# Designing a minibinder against PgaA

A helical tryptophan, with a phenylalanine on a loop nearby, marked this site on the outer membrane protein PgaA of Escherichia coli. The binder was a helical miniprotein of 93 residues.

Target sequence: MPTRSESERYAIADRALAQYAALEILWHDNPDRTAQYQRIQVDHLGALLTRDRYKDVISHYQRLKKTGQIIPPWGQYWVASAYLKDHQPKKAQSIMTELFYHKETIARIYPMKNLRISFTATWRVKIIRAR

Starting binder: MSRLMEYLLDENADPSNAVELLRAIGKERIRRIVAREFREQGWPVSDSEISDDMLFDFLTFLASYERRHGVRVTSEEDVAEVAREFVRLVGEL

Predicted structure:
């Protein structure tokens, strides 16, 4: 991929964070979107890390753990990176040790696909099928 | 590419105000506004048939609408005006 400037990376991350905030409000009480809600909570960690908001990554991770949500390997890697950048290497090490010990189990449970919010095909299907 | 998709794929749109509107007005009120605009344009839909995903797409449209038209949406009347154009473009699909 082409190298992006810091300003461009930050703008992309800030837009993603706003989109995740909107989806959290829209989906938090929607039982038909529980899986999607959980997935965007994980992607939220990545956007915060891209924005160099390490303490916010850590805080969000701690909130996710309280819900009992399974955090996939890439989410745990993001959190470990944030702990390292926040000068907490023992916590980063603990996460990486847990990840290696449980890697295969976590990978089987959680889908490896990137979550992207796609709107293009959804509109035509929803409108047509709603009639 | 449809005109609606040009708005929805606008990578330069800033969704920050759409989030603030969602917090201030509430998703159920926005759902009612969007559903009303569908009905006014001849779509026989109830409020509940406007899904949360459709609301996300509407808010995505609103952010792009603000950028493209040089405006800032601040009131429920503004939201309804944007919804009217959104529904019009959905009808062109």
């Amino acid at each position: 991929m082409p190298t992006r400037s810091e300003s461009e990376r930050y703008a992309i991350a800030d837009r993603a964070l706003a989109q995740y905030a909107a989806l959290e409000i829209l989906w938090h009480d929607n039982p038909d979107r529980t899986a999607q809600y959980q997935r965007i909570q994980v992607d939220h960690l990545g956007a915060l890390l891209t924005r160099d908001r390490y303490k916010d990554v850590i805080s969000h991770y701690q909130r996710l753990k309280k819900t009992g949500q399974i955090i996939p390997p890439w989410g745990q890697y993001w959190v470990a990176s944030a702990y390292l950048k926040d000068h907490q290497p023992k916590k980063a090490q603990s996460i990486m040790t847990e990840l290696f010990y449980h890697k295969e189990t976590i990978a089987r449970i959680y889908p490896m696909k990137n979550l992207r919010i796609s709107f293009t095909a959804t509109w035509r299907v929803k409108i047509i099928r709603a009639r | 590419m449809s005109r609606l998709m040009e708005y929805l794929l606008d990578e330069n749109a800033d969704p920050s105000n759409a989030v603030e509107l969602l917090r201030a007005i509430g998703k159920e009120r926005i759902r009612r506004i969007v559903a009303r605009e569908f009905r006014e344009q001849g779509w026989p839909v109830s409020d509940s048939e406007i899904s949360d995903d459709m609301l996300f797409d509407f808010l995505t449209f609103l952010a792009s609408y603000e950028r493209r038209h040089g405006v800032r949406v601040t009131s429920e009347e503004d939201v309804a005006e944007v919804a009217r154009e959104f529904v019009r473009l959905v009808g062109e699909l």

All structures and binding effects described here were computed, not measured, and may be mistaken.

The tryptophan, target W123, lay against binder helices 4 and 5, while binder helix 2 followed the target helix carrying A18, A22 and L26. Each variant was made from the best design so far, called the parent sequence, and compared with it. All mutations were in the binder.

## 1. L9M and D52A

L9, in helix 1, had no consistent target contact. D52, in helix 4, touched target L26 and hydrogen-bonded to N30, close to the like charge of D29. The pair was a large predicted loss for binding. The variant could not be placed reliably on the target, and neither mutation could be blamed alone.

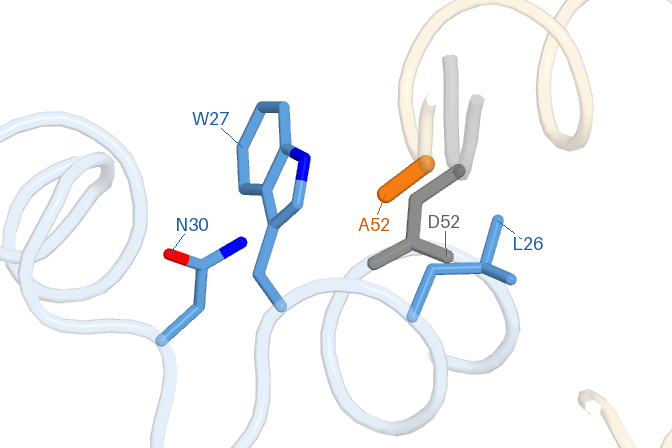
D52A near target L26, W27 and N30, with the old side chain gray, the new one orange and target residues blue. Each close-up shows one of several predicted models, with close polar atoms joined by dashes; the text counts only contacts that most of the models share.

## 2. L22I

L22, in helix 2, rested against target A22, I25 and L26. Per the model, L22I probably impaired recognition severely, leaving no dependable binding geometry. Isoleucine branches closer to the backbone than leucine, so shape may have mattered as much as hydrophobicity.

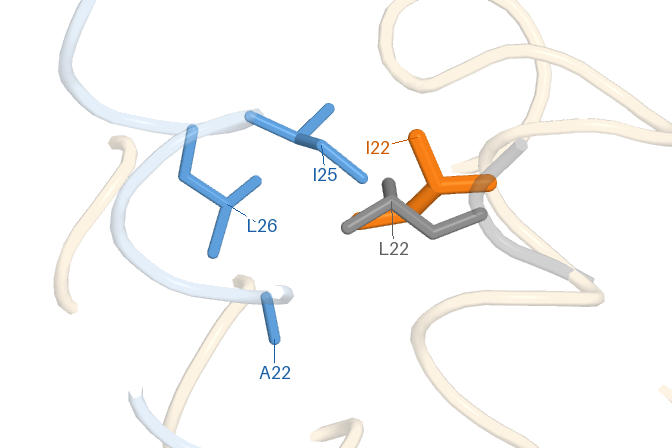
L22I, overlaid on the parent pose, with target A22, I25 and L26.

## 3. R23W

R23, also in helix 2, leaned on target I25. With R23W, predicted binding got much worse and the arrangement of the complex became uncertain. A rigid indole may have fitted poorly where a flexible side chain had lain.

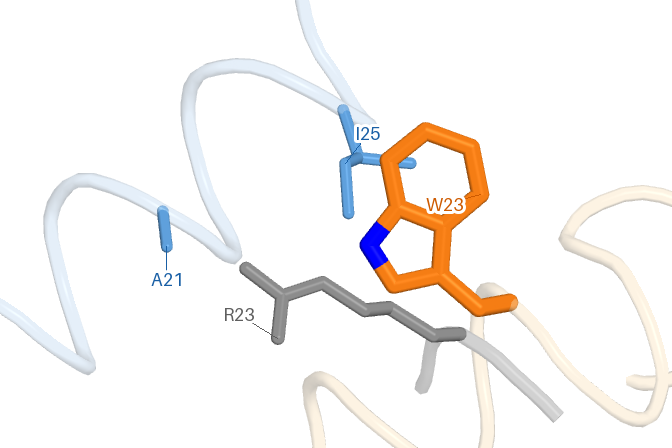
R23W beside target A21 and I25.

## 4. D52N

This mutation replaced the aspartate near target L26, D29 and N30 with its neutral amide. D52N was a large computed loss for binding, with no well-defined complex. Removing the charge near D29 might have seemed helpful, but both substitutions at this position suggested that the carboxylate was useful, perhaps in accepting the hydrogen bond from N30.

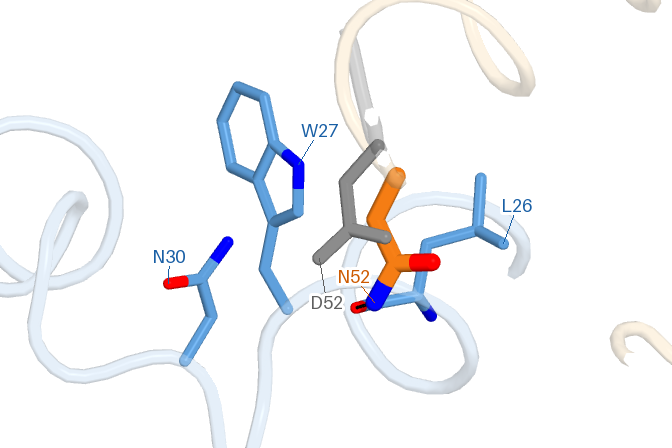
D52N among target L26, W27 and N30.

## 5. A13P

A13, in the loop before helix 2, only grazed target R15. The model indicated that A13P probably impaired recognition, and it gave no trustworthy placement. Proline restricts the backbone and lacks an amide hydrogen, either of which could have disturbed this loop.

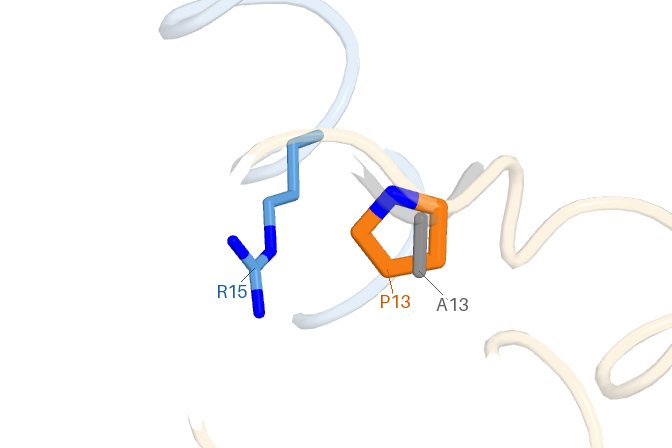
A13P near target R15.

## 6. F86W

F86, in helix 5, lay against target W123. When it came to F86W, predicted binding got better. W86 held no steady target contact in this structure, although binder V19 gained one with target A21. The contacts did not readily explain the improvement. F86W entered the parent sequence.

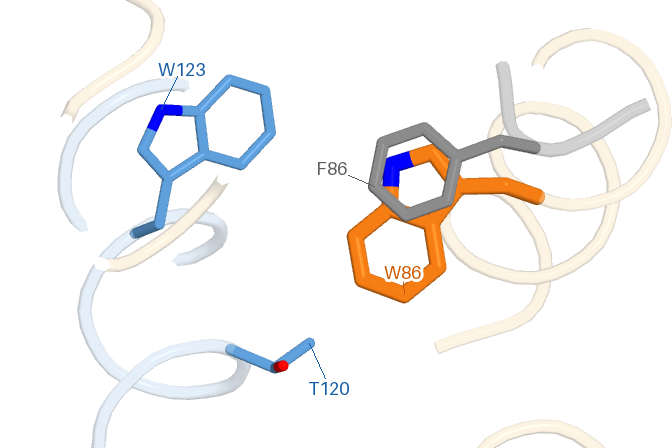
F86W with target T120 and W123.

## 7. W43Y and L93E

W43, in the loop after helix 3, now just brushed target I127, and the C-terminal L93 had no lasting contact. Together the mutations were a predicted gain for binding. Y43 settled against target I128 and R131, and E93 against R124. Binder E11 also gained a salt bridge to target R116, while binder F56 and D57 reached target I117 and S118, respectively. More polar side chains may have suited this arginine-rich edge, although their contributions could not be separated. Both were carried forward.

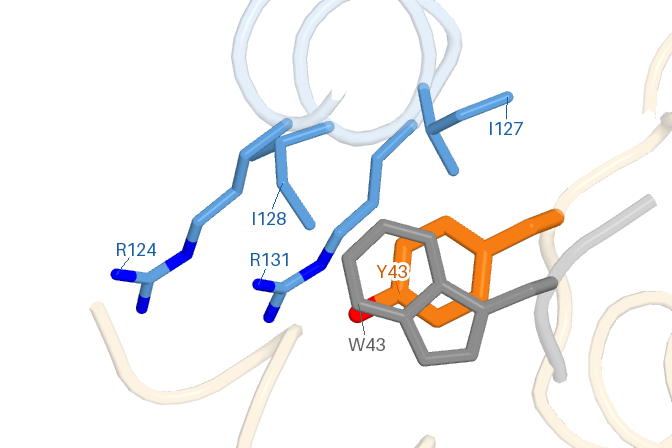
W43Y with target R124, I127, I128 and R131.

## 8. D10R

D10, in the loop after helix 1, made a backbone hydrogen bond with target R15. According to the model, D10R probably weakened recognition. R10 found no steady partner, and despite some new packing elsewhere, the bridge from binder E11 to target R116 disappeared. A positive charge was plausibly unwelcome near these target arginines.

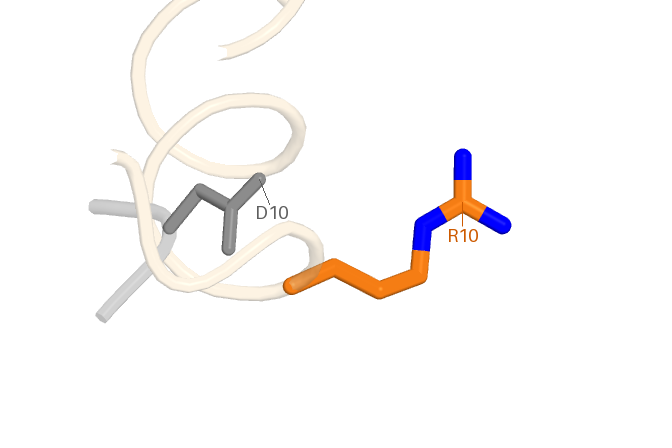
D10R, with the old binder overlaid on the new pose and no target residue close enough to draw.

## 9. D53L

D53, in helix 4, hydrogen-bonded to target W27, formed a salt bridge with R33 and touched F119. With D53L, modelled binding got far worse, and no convincing complex emerged. Leucine could supply neither polar interaction, the likely cause.

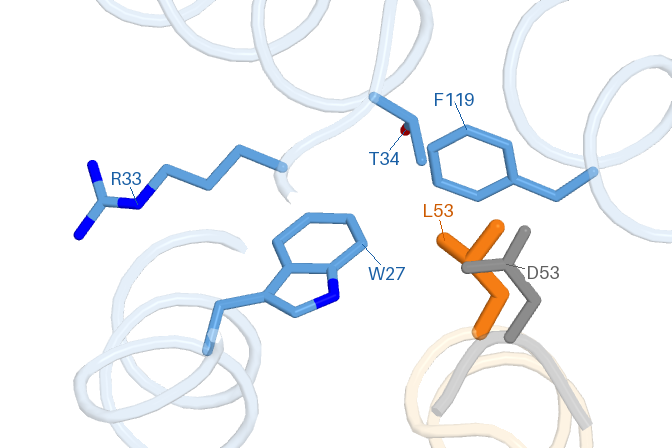
D53L amid target W27, R33, T34 and F119.

## 10. E93F

The terminal E93 rested on target R124. E93F was a predicted loss for binding. Like the original leucine, F93 made no persistent target contact, suggesting that an acidic residue suited the neighboring arginine better than a hydrophobic one.

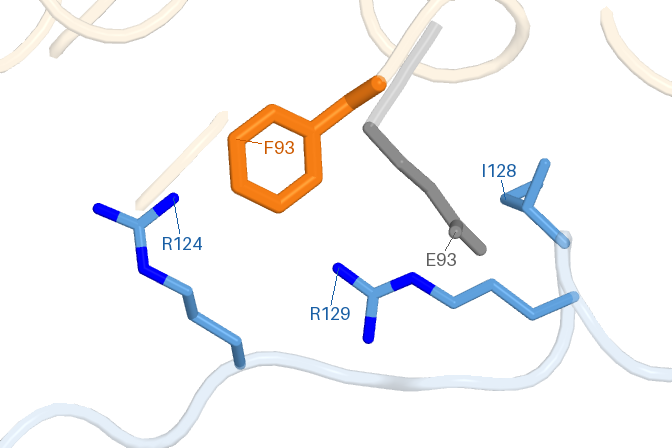
E93F near target R124, I128 and R129.

## 11. F56H

F56, in helix 4, nestled among target Q19, A22, L23, L26, I117 and F119. Per the model, F56H probably impaired recognition greatly. H56 kept L23 and L26 and hydrogen-bonded to Q19, but lost the rest, and the binder shifted. The smaller, polar ring apparently filled this largely hydrophobic pocket poorly.

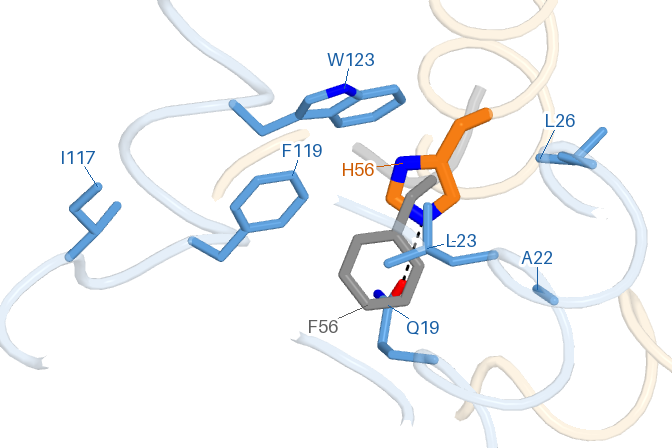
F56H surrounded by target Q19, A22, L23, L26, I117, F119 and W123.

## 12. V19N

V19, in helix 2, covered target A18, A21 and A22. As for V19N, predicted binding got much worse. N19 exchanged that packing for a hydrogen bond to the backbone of A18, and contacts with target R15, R116 and I117 were lost elsewhere. The alanine patch seemed to favor a nonpolar partner.

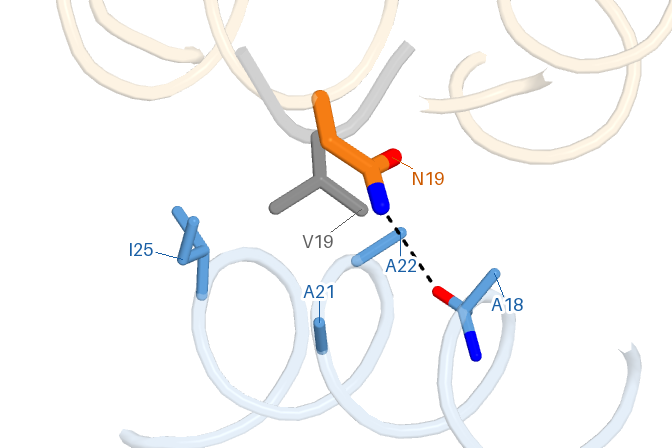
V19N facing target A18, A21, A22 and I25.

## 13. E11D and V19R

The loop residue E11 formed a salt bridge with target R116, while V19 covered the alanine patch. The combination was a large computed loss for binding and left the binder's position unresolved. A shorter acid might have fallen short of R116, and arginine might have crowded the alanines, but the effects could not be distinguished.

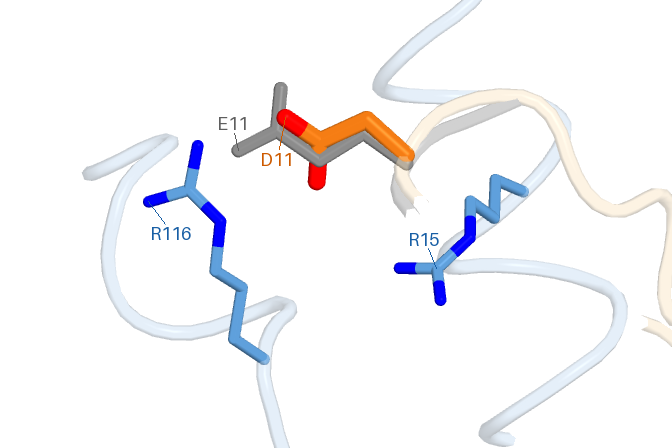
E11D, overlaid on the parent pose, with target R15 and R116.

## 14. K27F

K27, in helix 3, lay along target L26, hydrogen-bonded to its backbone and paired with D29. The model suggested that K27F severely impaired recognition, yielding no credible docking arrangement. Phenylalanine could presumably offer packing, but not the bonds made by lysine's amino group.

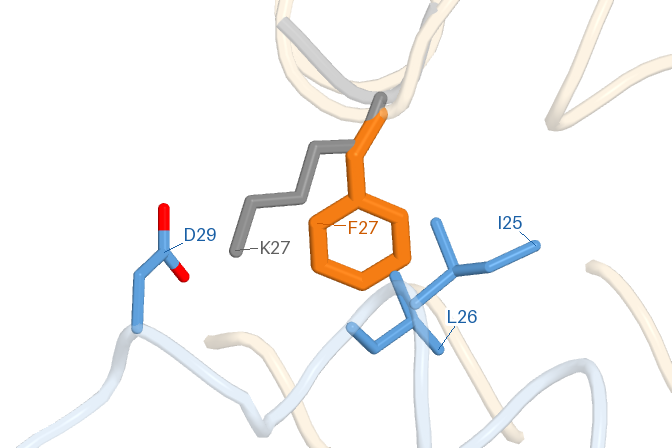
K27F, overlaid on the parent pose, with target I25, L26 and D29.

## 15. Y43E

Y43 lay against target I128 and R131. With Y43E, predicted binding stayed about where it was. E43 formed a salt bridge with R131, perhaps offsetting the lost ring packing and the contacts lost elsewhere with target R116, S118 and I127. The parent sequence kept tyrosine.

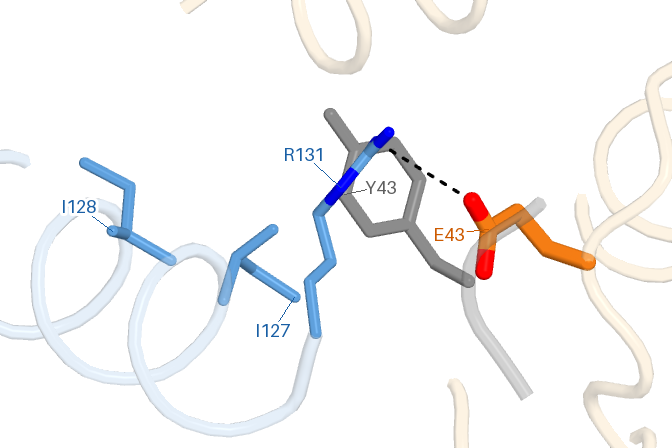
Y43E beside target I127, I128 and R131.

## 16. P44N

P44, in the same loop, touched target A130. P44N was a predicted gain for binding. N44 formed a backbone-to-backbone hydrogen bond with A130, so the benefit may have come from freeing the main chain of proline's ring more than from asparagine's side chain. P44N joined the parent sequence.

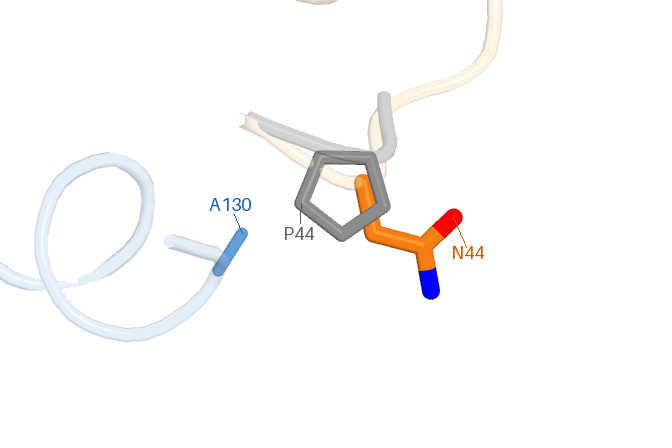
P44N next to target A130.

## 17. L9N

L9, in helix 1, now rested against target R116. Per the model, L9N probably left recognition intact. N9 hydrogen-bonded to R116, apparently an even trade for the packing, since arginine offers both an aliphatic stem and a polar tip. Leucine was retained.

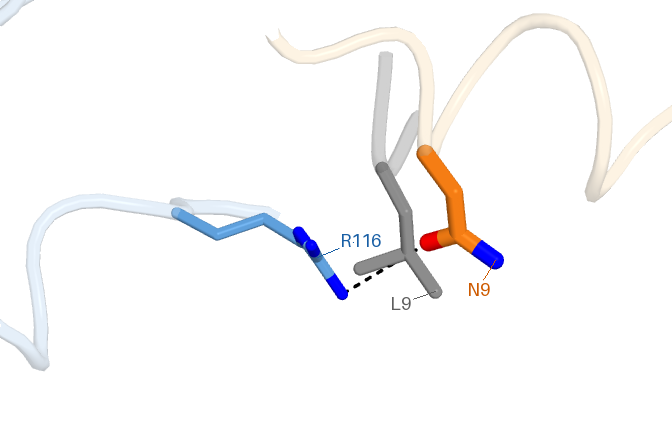
L9N beside target R116.

## 18. E11Q and D57Q

E11 touched target N114 and bridged to R116. D57, in helix 4, lay against target S118 and F119, hydrogen-bonding to the backbone of F119 and T120 and to the side chains of T120 and W123. With both mutations, predicted binding got far worse. The binder shifted, leaving Q11 with a backbone hydrogen bond to target R15 and Q57 merely touching W123. The lost salt bridge and the dismantled hydrogen-bond network were both plausible causes, and neither was tested alone.

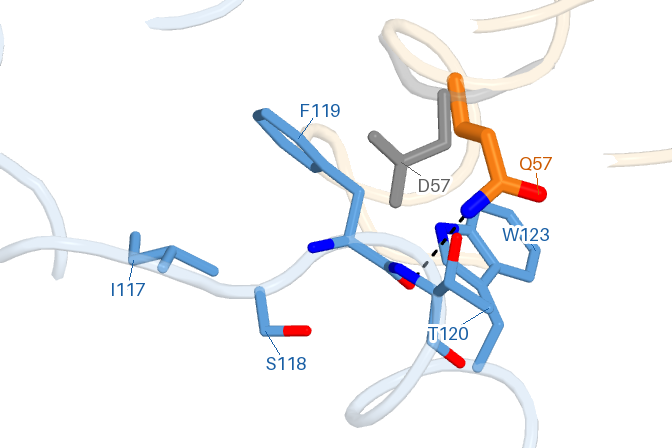
D57Q with target I117, S118, F119, T120 and W123.

## The resulting design

The best design carried W43Y, P44N, F86W and L93E. It was predicted to bind far better than the starting binder, through a confidently modelled interface in which W86 did contact target W123.

Final binder: MSRLMEYLLDENADPSNAVELLRAIGKERIRRIVAREFREQGYNVSDSEISDDMLFDFLTFLASYERRHGVRVTSEEDVAEVAREWVRLVGEE

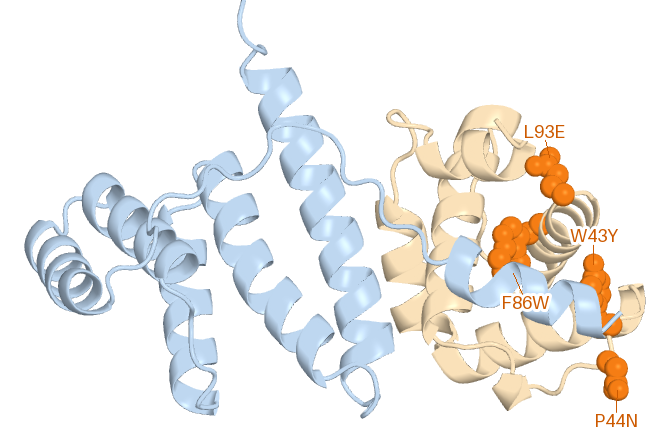
The final complex, with the target pale blue, the binder pale orange and side chains that differ from the start as orange spheres.

## What the target asked of a binder

The predictions favored a closely fitted hydrophobic center: binder F56 in the pocket around target L23, L26 and F119, binder V19 over the alanine patch, and binder L22 against target I25 and L26. Polar replacements at 19 or 56, and even isoleucine at 22, were strongly disfavored.

Around that center they favored specific charged partners: binder K27 for target D29, D52 for target N30, and D53 for target W27 and R33. Binder E11 at target R116 and D57 at target T120 and W123 also appeared worth keeping, although they were changed only alongside other mutations.

The predicted gains came at the periphery, with tryptophan at binder position 86, a backbone hydrogen bond at 44, and tyrosine at 43 together with glutamate at 93. Position 43 also tolerated glutamate, and position 9 asparagine. The predictions argued against arginine at 10, proline at 13, and aromatic rings at 23, 27 or 93.